# Nanobody mutants against 4a-hydroxytetrahydrobiopterin dehydratase

The target was 4a-hydroxytetrahydrobiopterin dehydratase from Paracoccus liaowanqingii.

Target sequence: MRGRPAMSTAPAPSAWTRSATGARGAGSATTCWRWPRRCCDGPPREMPMTHPDPAAPDLASRTCTPCAAGTAPHDAATADRMLAGLTGWRMSDDARAITRRLEVKGFAKAVELANLAAWLGNRQGHHPDIAFGWGYCAVTFTTHAAGGLTDNDFICAARLDALLA

Starting nanobody, numbered sequentially along the chain: QVQLQESGGGLVQPGGSLRLSCTASESISKFVIIGWYRQISGKERELVARILIIFDSTDYSDSVKGRFTITRDNTKNTVYLQMNSLKRGDTAVYYCNAKSEFSEGPGGIWGQGTQVTVSS

Folding the sequences together gives this model.
Amino acid sequence: MRGRPAMSTAPAPSAWTRSATGARGAGSATTCWRWPRRCCDGPPREMPMTHPDPAAPDLASRTCTPCAAGTAPHDAATADRMLAGLTGWRMSDDARAITRRLEVKGFAKAVELANLAAWLGNRQGHHPDIAFGWGYCAVTFTTHAAGGLTDNDFICAARLDALLA
Amino acid sequence: QVQLQESGGGLVQPGGSLRLSCTASESISKFVIIGWYRQISGKERELVARILIIFDSTDYSDSVKGRFTITRDNTKNTVYLQMNSLKRGDTAVYYCNAKSEFSEGPGGIWGQGTQVTVSS
Repeated sequence: MRGRPAMSTAPAPSAWTRSATGARGAGSATTCWRWPRRCCDGPPREMPMTHPDPAAPDLASRTCTPCAAGTAPHDAATADRMLAGLTGWRMSDDARAITRRLEVKGFAKAVELANLAAWLGNRQGHHPDIAFGWGYCAVTFTTHAAGGLTDNDFICAARLDALLA
Repeated sequence: QVQLQESGGGLVQPGGSLRLSCTASESISKFVIIGWYRQISGKERELVARILIIFDSTDYSDSVKGRFTITRDNTKNTVYLQMNSLKRGDTAVYYCNAKSEFSEGPGGIWGQGTQVTVSS
């Protein structure tokens, strides 16, 4: 049933603390919603098989693909749906990048996380920007050739999360 | 499908030692990270130690640092956890976990677990 989604234009913006609260039921329109535009039989079919739903929970199993010049970035609604499949990532205010900040003890662990993120970027052919210092490592994905977010950004984010879980 | 088999658990007195083994059904050099987690009764599973295969580096939780050592033997497809100076608080089921470049389910591939009990 439902395709819906609920979240098109995010009501409460910027705060990371807000995205996790999809529960803020705004209002009473009660009971929300769902996707996809997909599926034929009342979700009994649980997954659209030929149409990759951007919010599908199997992002970490997908592989990044080369991004041709001129590729259009996802619009904000699509990026929001894909972000919902991740945990701990924050979208930039302009919806062109996603970042996860990892807290660790000391500098050596931050360097190790930076190296892991860089290694993953080389393996996927899609590279993050990485900032780190004492006690933290922040990993940011964006697709420069597209000027914003593509599937690759979300795939690599999900793969990094799977390695850290 | 790759499988992990833990062994080496058992009953030991405080201050004693045990060595756990985790043997994979294929080469461990294909993984990115192999580690040991434990679940103390009534608590969530927590990381104990891991080896980042790709960097040949190790990481330990604060509660075991200096007492536990993770090592590997690629020829036997086995990762070891040497546990020294065991304390009653180390009593738990210990699980081996392996993570590859690809998702293989929640948090990678898990073994069945081996019980470690530290008790007088």

All structures and binding changes were computed predictions, not laboratory measurements.

## CDR3 and CDR2 along the target's helices

Lysine 99 to arginine, glutamate 101 to serine and serine 103 to phenylalanine in CDR3 gave a far poorer predicted binder than the starting sequence. Binder Lys99 had rested against target Leu163 and Ala165, hydrogen bonding to the latter's backbone. Glu101 had lain against target Trp119 and formed a salt bridge with Arg123, while Ser103 only grazed target Ala60. The mutant could not be placed reliably and was dropped. Losing the charge pair may have mattered, but no replacement was tested alone.

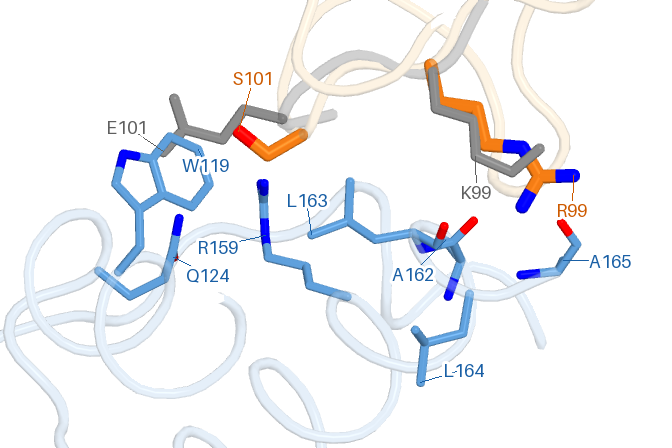
Glutamate 101 to serine and lysine 99 to arginine are laid onto the earlier pose, with old side chains gray, new ones orange and target residues, including Trp119, Arg159 and Leu163, blue. Throughout, dashed lines are the polar contacts of just the one model drawn; the text follows the consensus of the predictions, so the two can differ.

Put simply, phenylalanine 55 to lysine was predicted to make the binder stick far less tightly. In CDR2, Phe55 had covered Asn115 and Leu116 on a target helix, and with lysine there no dependable pose emerged. A flexible, charged chain was probably a poor substitute for a flat, nonpolar ring beside a leucine. Phe55 stayed.

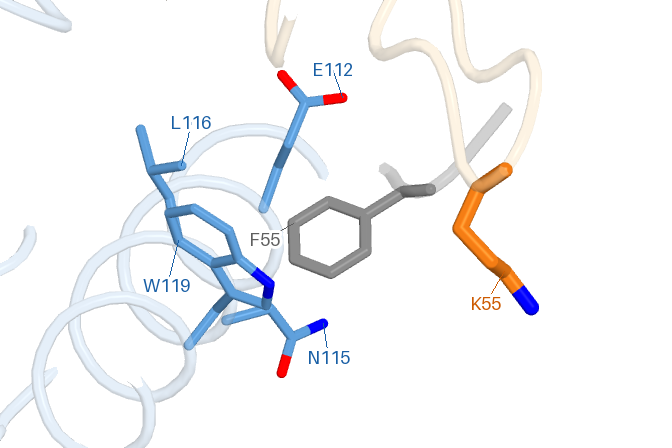
Phenylalanine 55 to lysine is laid onto the earlier pose beside target Asn115, Leu116 and Trp119.

Modelling isoleucine 54 to proline with serine 100 to threonine suggested roughly unchanged binding. The pose moved, but the proline in CDR2 met target Trp119 as isoleucine had, and the threonine in CDR3 only brushed target Leu163, like the serine before it. Neither replacement was kept.

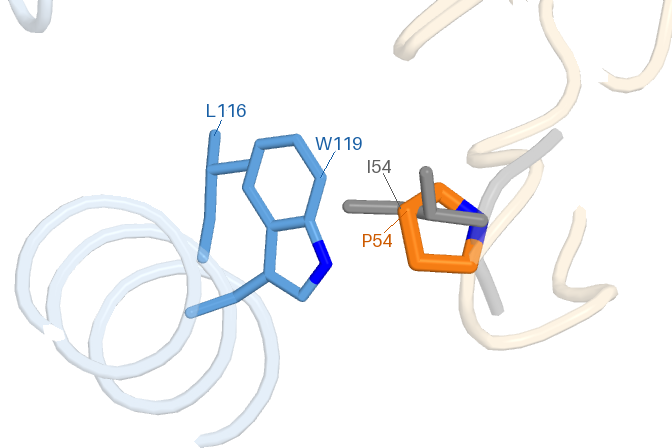
Isoleucine 54 to proline is shown with target Leu116 and Trp119.

The mutant bearing phenylalanine 31 to leucine and serine 103 to proline was predicted to stick better than the parent sequence. Position 31 in CDR1 made no lasting target contact with either side chain. In CDR3, where serine had hardly reached target Ala60, Pro103 settled against both Ala60 and Arg159 in a shifted pose. Proline may have offered nonpolar surface while steadying the loop, though an indirect effect of Leu31 could not be excluded. Both replacements were carried forward.

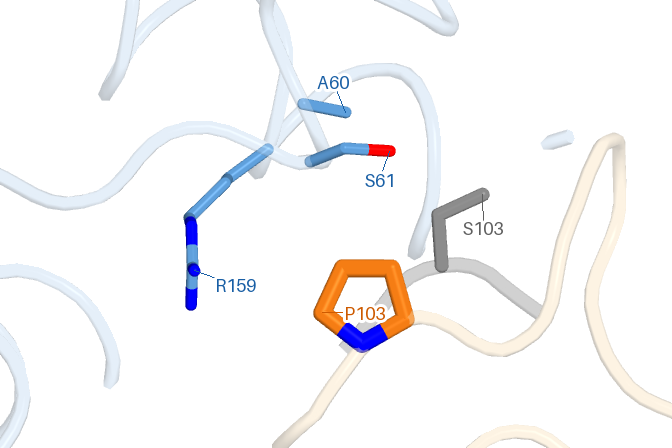
Serine 103 to proline is shown with target Ala60, Ser61 and Arg159.

With isoleucine 54 to proline in place on this new parent sequence, predicted binding rose. Position 54 still leaned on target Trp119, but the binder moved. Its Phe55 now also reached Trp119, its Leu47 met target Ala15, and its Glu101 hydrogen bonded to target Gln124. Binder Tyr37 lost its bond to the backbone of target Ala165. Proline restricts the backbone, so it may have acted through loop shape. Its earlier neutral result alongside Thr100 suggested that the benefit depended on the surrounding sequence. Pro54 was kept.

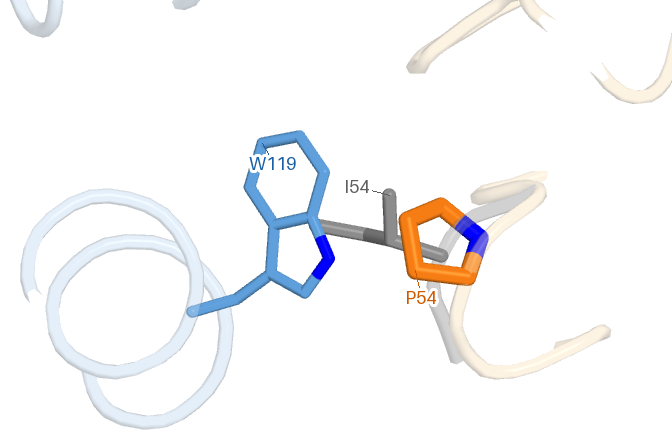
Isoleucine 54 to proline is shown at target Trp119, with the old binder laid onto the new pose.

## Side chains facing target Asn115, Arg159 and Leu163

Versus the parent sequence, phenylalanine 55 to tyrosine with phenylalanine 102 to leucine was predicted to bind worse. Binder Tyr55 hydrogen bonded to the backbone of target Asn115 and stayed against Trp119, but left Leu116. In CDR3, Leu102 kept the contact with target Arg159 and added Ser61. As the pose shifted, binder Leu47 parted from target Ala15, and Leu52 from target Glu112. The new hydrogen bond apparently did not repay the lost packing, and the pair was discarded.

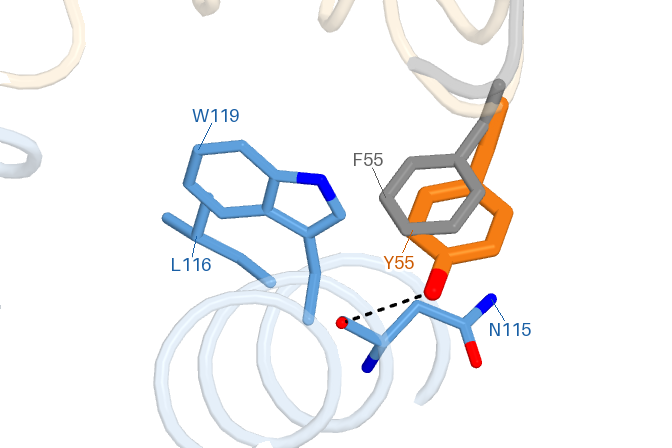
Phenylalanine 55 to tyrosine is shown with target Asn115, Leu116 and Trp119.

Valine 32 to phenylalanine, phenylalanine 55 to tyrosine and lysine 99 to asparagine gave a far poorer predicted binder than the parent sequence. No credible pose was found. Val32 in CDR1 had touched both target Trp119 and Leu163, where a ring may have been too bulky. Asparagine may have been too short to reach target Ala165 as Lys99 had, and Tyr55 altered the ring that had covered target Leu116. These effects could not be separated, and none of the replacements was kept.

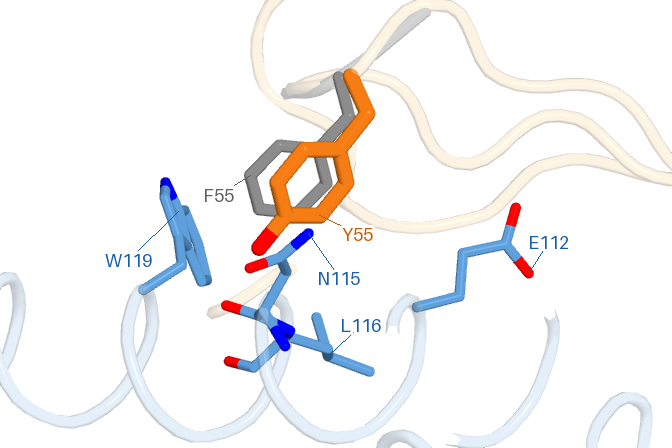
Phenylalanine 55 to tyrosine is laid onto the earlier pose near target Glu112, Asn115, Leu116 and Trp119.

In short, isoleucine 33 to leucine with phenylalanine 55 to tyrosine loosened predicted binding. In CDR1, position 33 moved from target Trp16 to Leu163. Tyr55 again touched target Asn115 and Trp119 without Leu116. Binder Leu52 slid from target Glu112 to Asn115 and Leu116, and binder Arg50 lost its salt bridge with Glu112. Tyrosine's polar hydroxyl may have displaced the ring, although that replacement was never tested alone. The parent sequence stood.

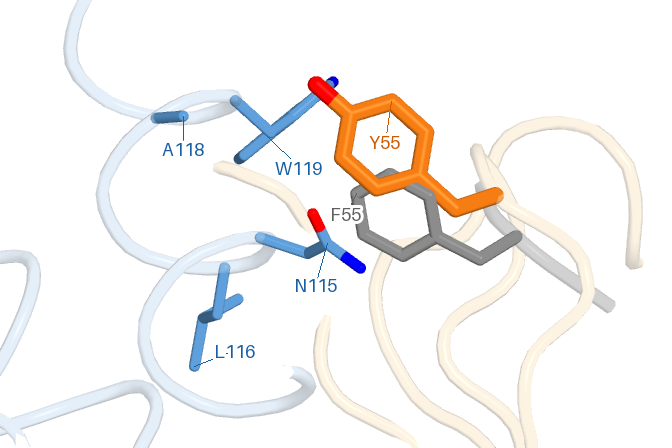
Phenylalanine 55 to tyrosine is shown among target Asn115, Leu116, Ala118 and Trp119.

Modelling isoleucine 33 to glutamine with phenylalanine 102 to histidine suggested poorer binding. Both traded packing for a hydrogen bond: Gln33 left target Trp16 for the backbone of Leu163, and His102 bonded to target Arg159. The shifted binder also lost its Arg50 salt bridge with target Glu112 and its Leu47 contact with target Ala15. Polar groups must shed water to pair up, so the new bonds may have returned little. Neither replacement was kept.

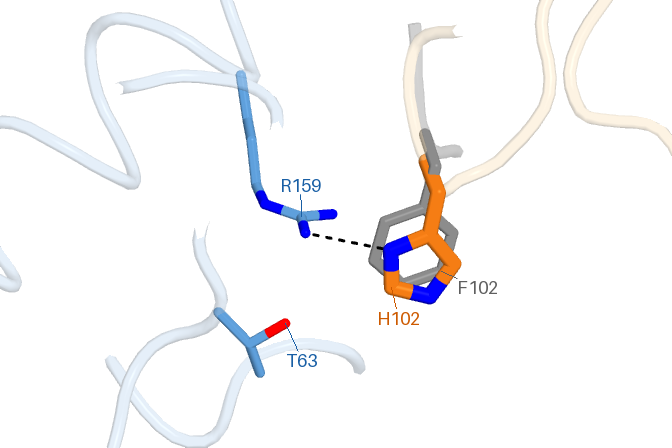
Phenylalanine 102 to histidine is shown with target Thr63 and Arg159.

With phenylalanine 102 to asparagine alone in place, predicted binding stayed about level. The small amide hydrogen bonded to target Arg159, where the ring had rested. Binder Glu101 gained a backbone bond to Arg159 but lost its bond to target Gln124, while Pro103 exchanged target Ala162 for Ser61. The trades seemed to balance, implying that position 102 did not need a ring. The parent sequence was retained.

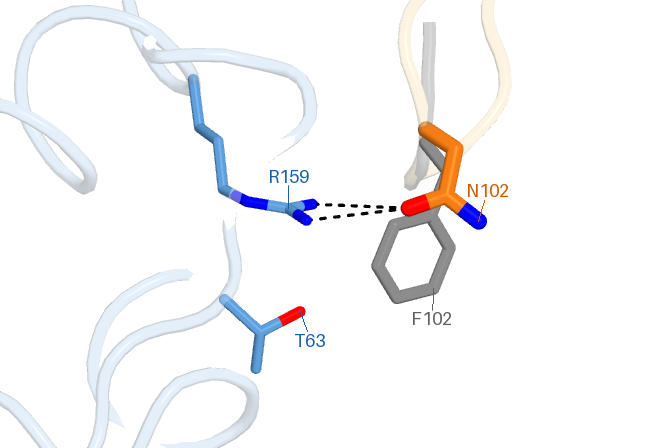
Phenylalanine 102 to asparagine is shown with target Thr63 and Arg159.

## CDR2 beside target Trp16, Lys109 and Glu112

Compared with the parent sequence, the mutant with arginine 50 to glycine, leucine 52 to isoleucine and aspartate 59 to alanine was expected to bind worse. Arg50 had lain against target Trp16 and paired with Glu112, and Asp59 had paired with target Lys109. Neither small substitute held a steady contact, and Ile52 kept target Trp16 but lost Glu112. Removing complementary charges was a plausible cause, though not an isolated one. The mutant was dropped.

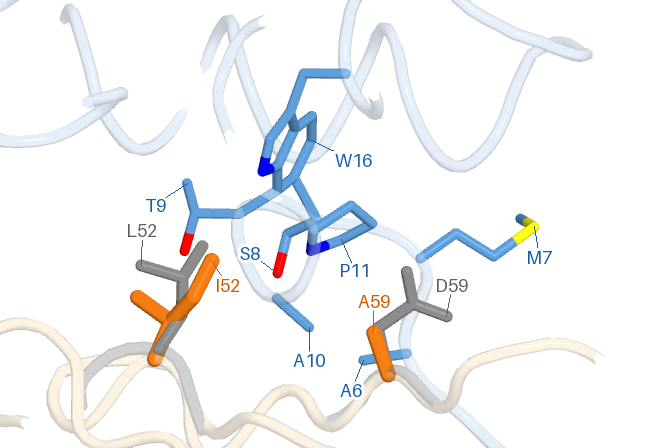
Leucine 52 to isoleucine and aspartate 59 to alanine are shown with target Ala6 through Pro11 and Trp16, the old binder laid onto the new pose.

## CDR1 and CDR3

The binder bearing isoleucine 34 to valine, serine 100 to proline and phenylalanine 102 to asparagine was predicted to stick better than the parent sequence. Position 34 in CDR1 still had no stable target contact, Pro100 merely skimmed target Leu163 as serine had, and Asn102 again hydrogen bonded to target Arg159. In the adjusted pose, binder Tyr37 bonded to the backbone of target Pro13, and Glu101 exchanged its bond to target Gln124 for a backbone bond to Arg159. Because Asn102 alone had been neutral, the gain probably required Val34, Pro100 or both, perhaps through loop shape. All three were carried forward.

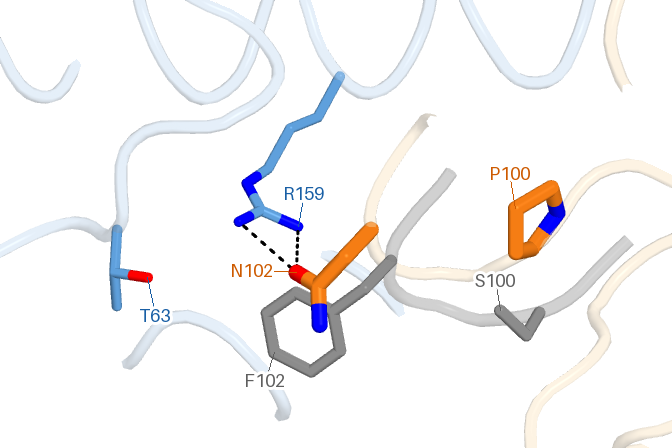
Phenylalanine 102 to asparagine and serine 100 to proline are shown with target Thr63 and Arg159.

## CDR2 along the target helix bearing Trp119

With proline 54 to isoleucine in place, predicted binding fell. Either residue touched target Trp119, so the local contact did not explain the difference. The pose moved, however, and the binder's framework lost the Tyr37 bond to target Pro13 and the Trp110 contact with target Ala12. This supported the idea that proline helped orient the binder, and Pro54 stayed.

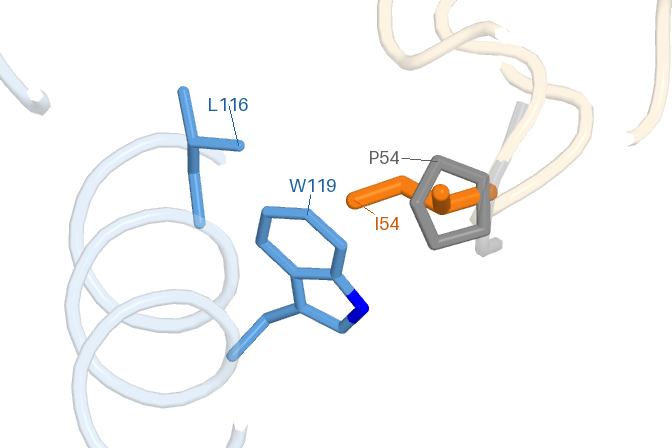
Proline 54 to isoleucine is shown with target Leu116 and Trp119.

Proline 54 to serine with aspartate 59 to asparagine gave a far poorer predicted binder than the parent sequence. The small, polar Ser54 scarcely reached target Trp119. Neutral Asn59 gave up the salt bridge with target Lys109 and hydrogen bonded to Glu112 instead. Binder Phe55 also came off target Leu116, and framework contacts with target Pro13 and Ala15 disappeared. Lost packing and lost charge could both have contributed, and neither replacement was kept.

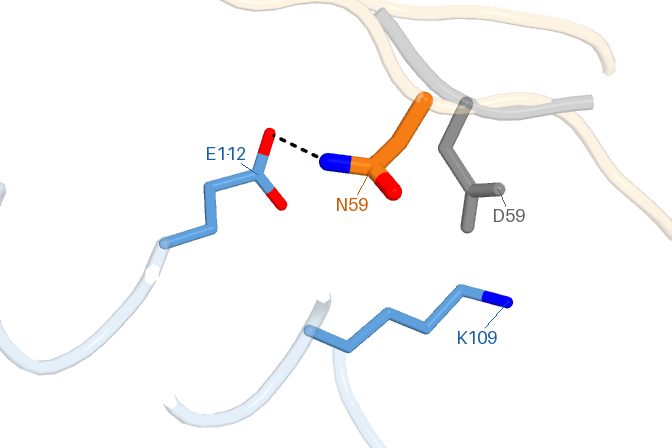
Aspartate 59 to asparagine is shown with target Lys109 and Glu112.

Put simply, leucine 52 to tryptophan was predicted to make the binder hold far less tightly. Leucine had fitted against target Trp16 and Glu112, whereas tryptophan lay on Leu116. Binder Ser57 lost its hydrogen bond to target Glu112, and the framework again left target Pro13 and Ala15. The indole was probably too large for leucine's space and pushed the binder out of register. Leu52 stayed.

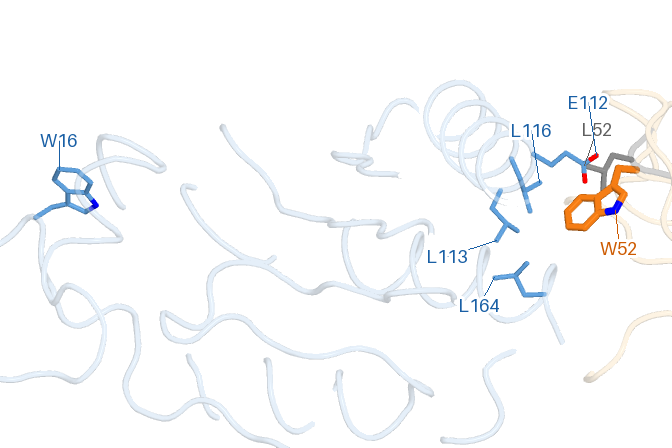
Leucine 52 to tryptophan is shown with target Trp16, Glu112 and Leu116.

Modelling proline 54 to tryptophan with asparagine 102 to aspartate suggested much poorer binding. Trp54 spread beyond target Trp119 onto Leu116, and Asp102 formed a salt bridge with target Arg123 in place of the bond to Arg159. The binder shifted toward target Leu164 and Ala165, while its Val32 lost target Leu163 and its framework lost Pro13 and Ala15. Attractive local contacts apparently came at the expense of the wider fit, and the pair was discarded.

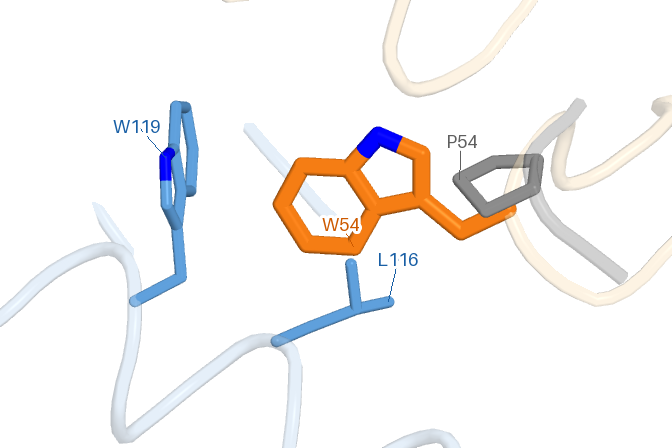
Proline 54 to tryptophan is shown with target Leu116 and Trp119, the old binder laid onto the new pose.

## The whole interface

The best design carried Leu31, Val34, Pro54, Pro100, Asn102 and Pro103. It was predicted to bind far better than the starting nanobody, with a confidently modelled interface.

Final sequence: QVQLQESGGGLVQPGGSLRLSCTASESISKLVIVGWYRQISGKERELVARILIPFDSTDYSDSVKGRFTITRDNTKNTVYLQMNSLKRGDTAVYYCNAKPENPEGPGGIWGQGTQVTVSS

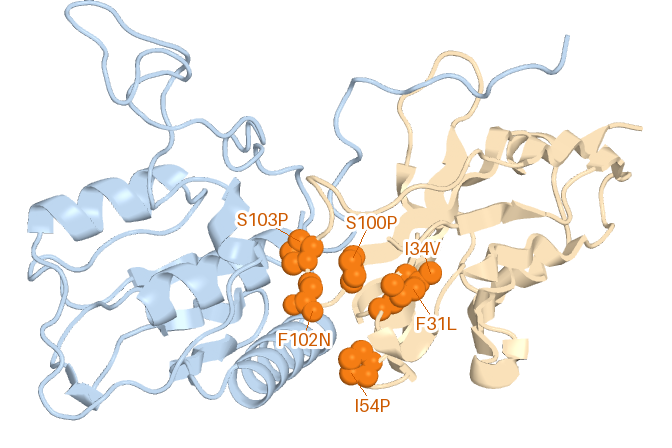
The final complex is shown with the target pale blue, the binder pale orange and the side chains that differ from the start as orange spheres.

The predictions favored a closely fitted nonpolar center: binder Phe55 against target Asn115, Leu116 and Trp119, a medium-sized Leu52 against target Trp16, and aliphatic Val32 and Ile33 at target Leu163. Around it they favored complementary charges, with binder Arg50, Asp59, Asp62 and Glu101 facing target Glu112, Lys109, Lys105 and Arg123, respectively, and the long Lys99 reaching the target's Ala165 backbone. None of these charged residues was varied alone.

Proline was favored at binder position 54, and prolines at 100 and 103 belonged to favorable combinations. Position 102 accepted either phenylalanine or asparagine beside target Arg159. The predictions disfavored lysine at binder position 55, tryptophan at 52, and combinations that included Tyr55, put serine or tryptophan at 54, or removed salt bridges. A new local contact was not enough when the binder lost its broader fit, including its framework contacts with target Ala12, Pro13 and Ala15.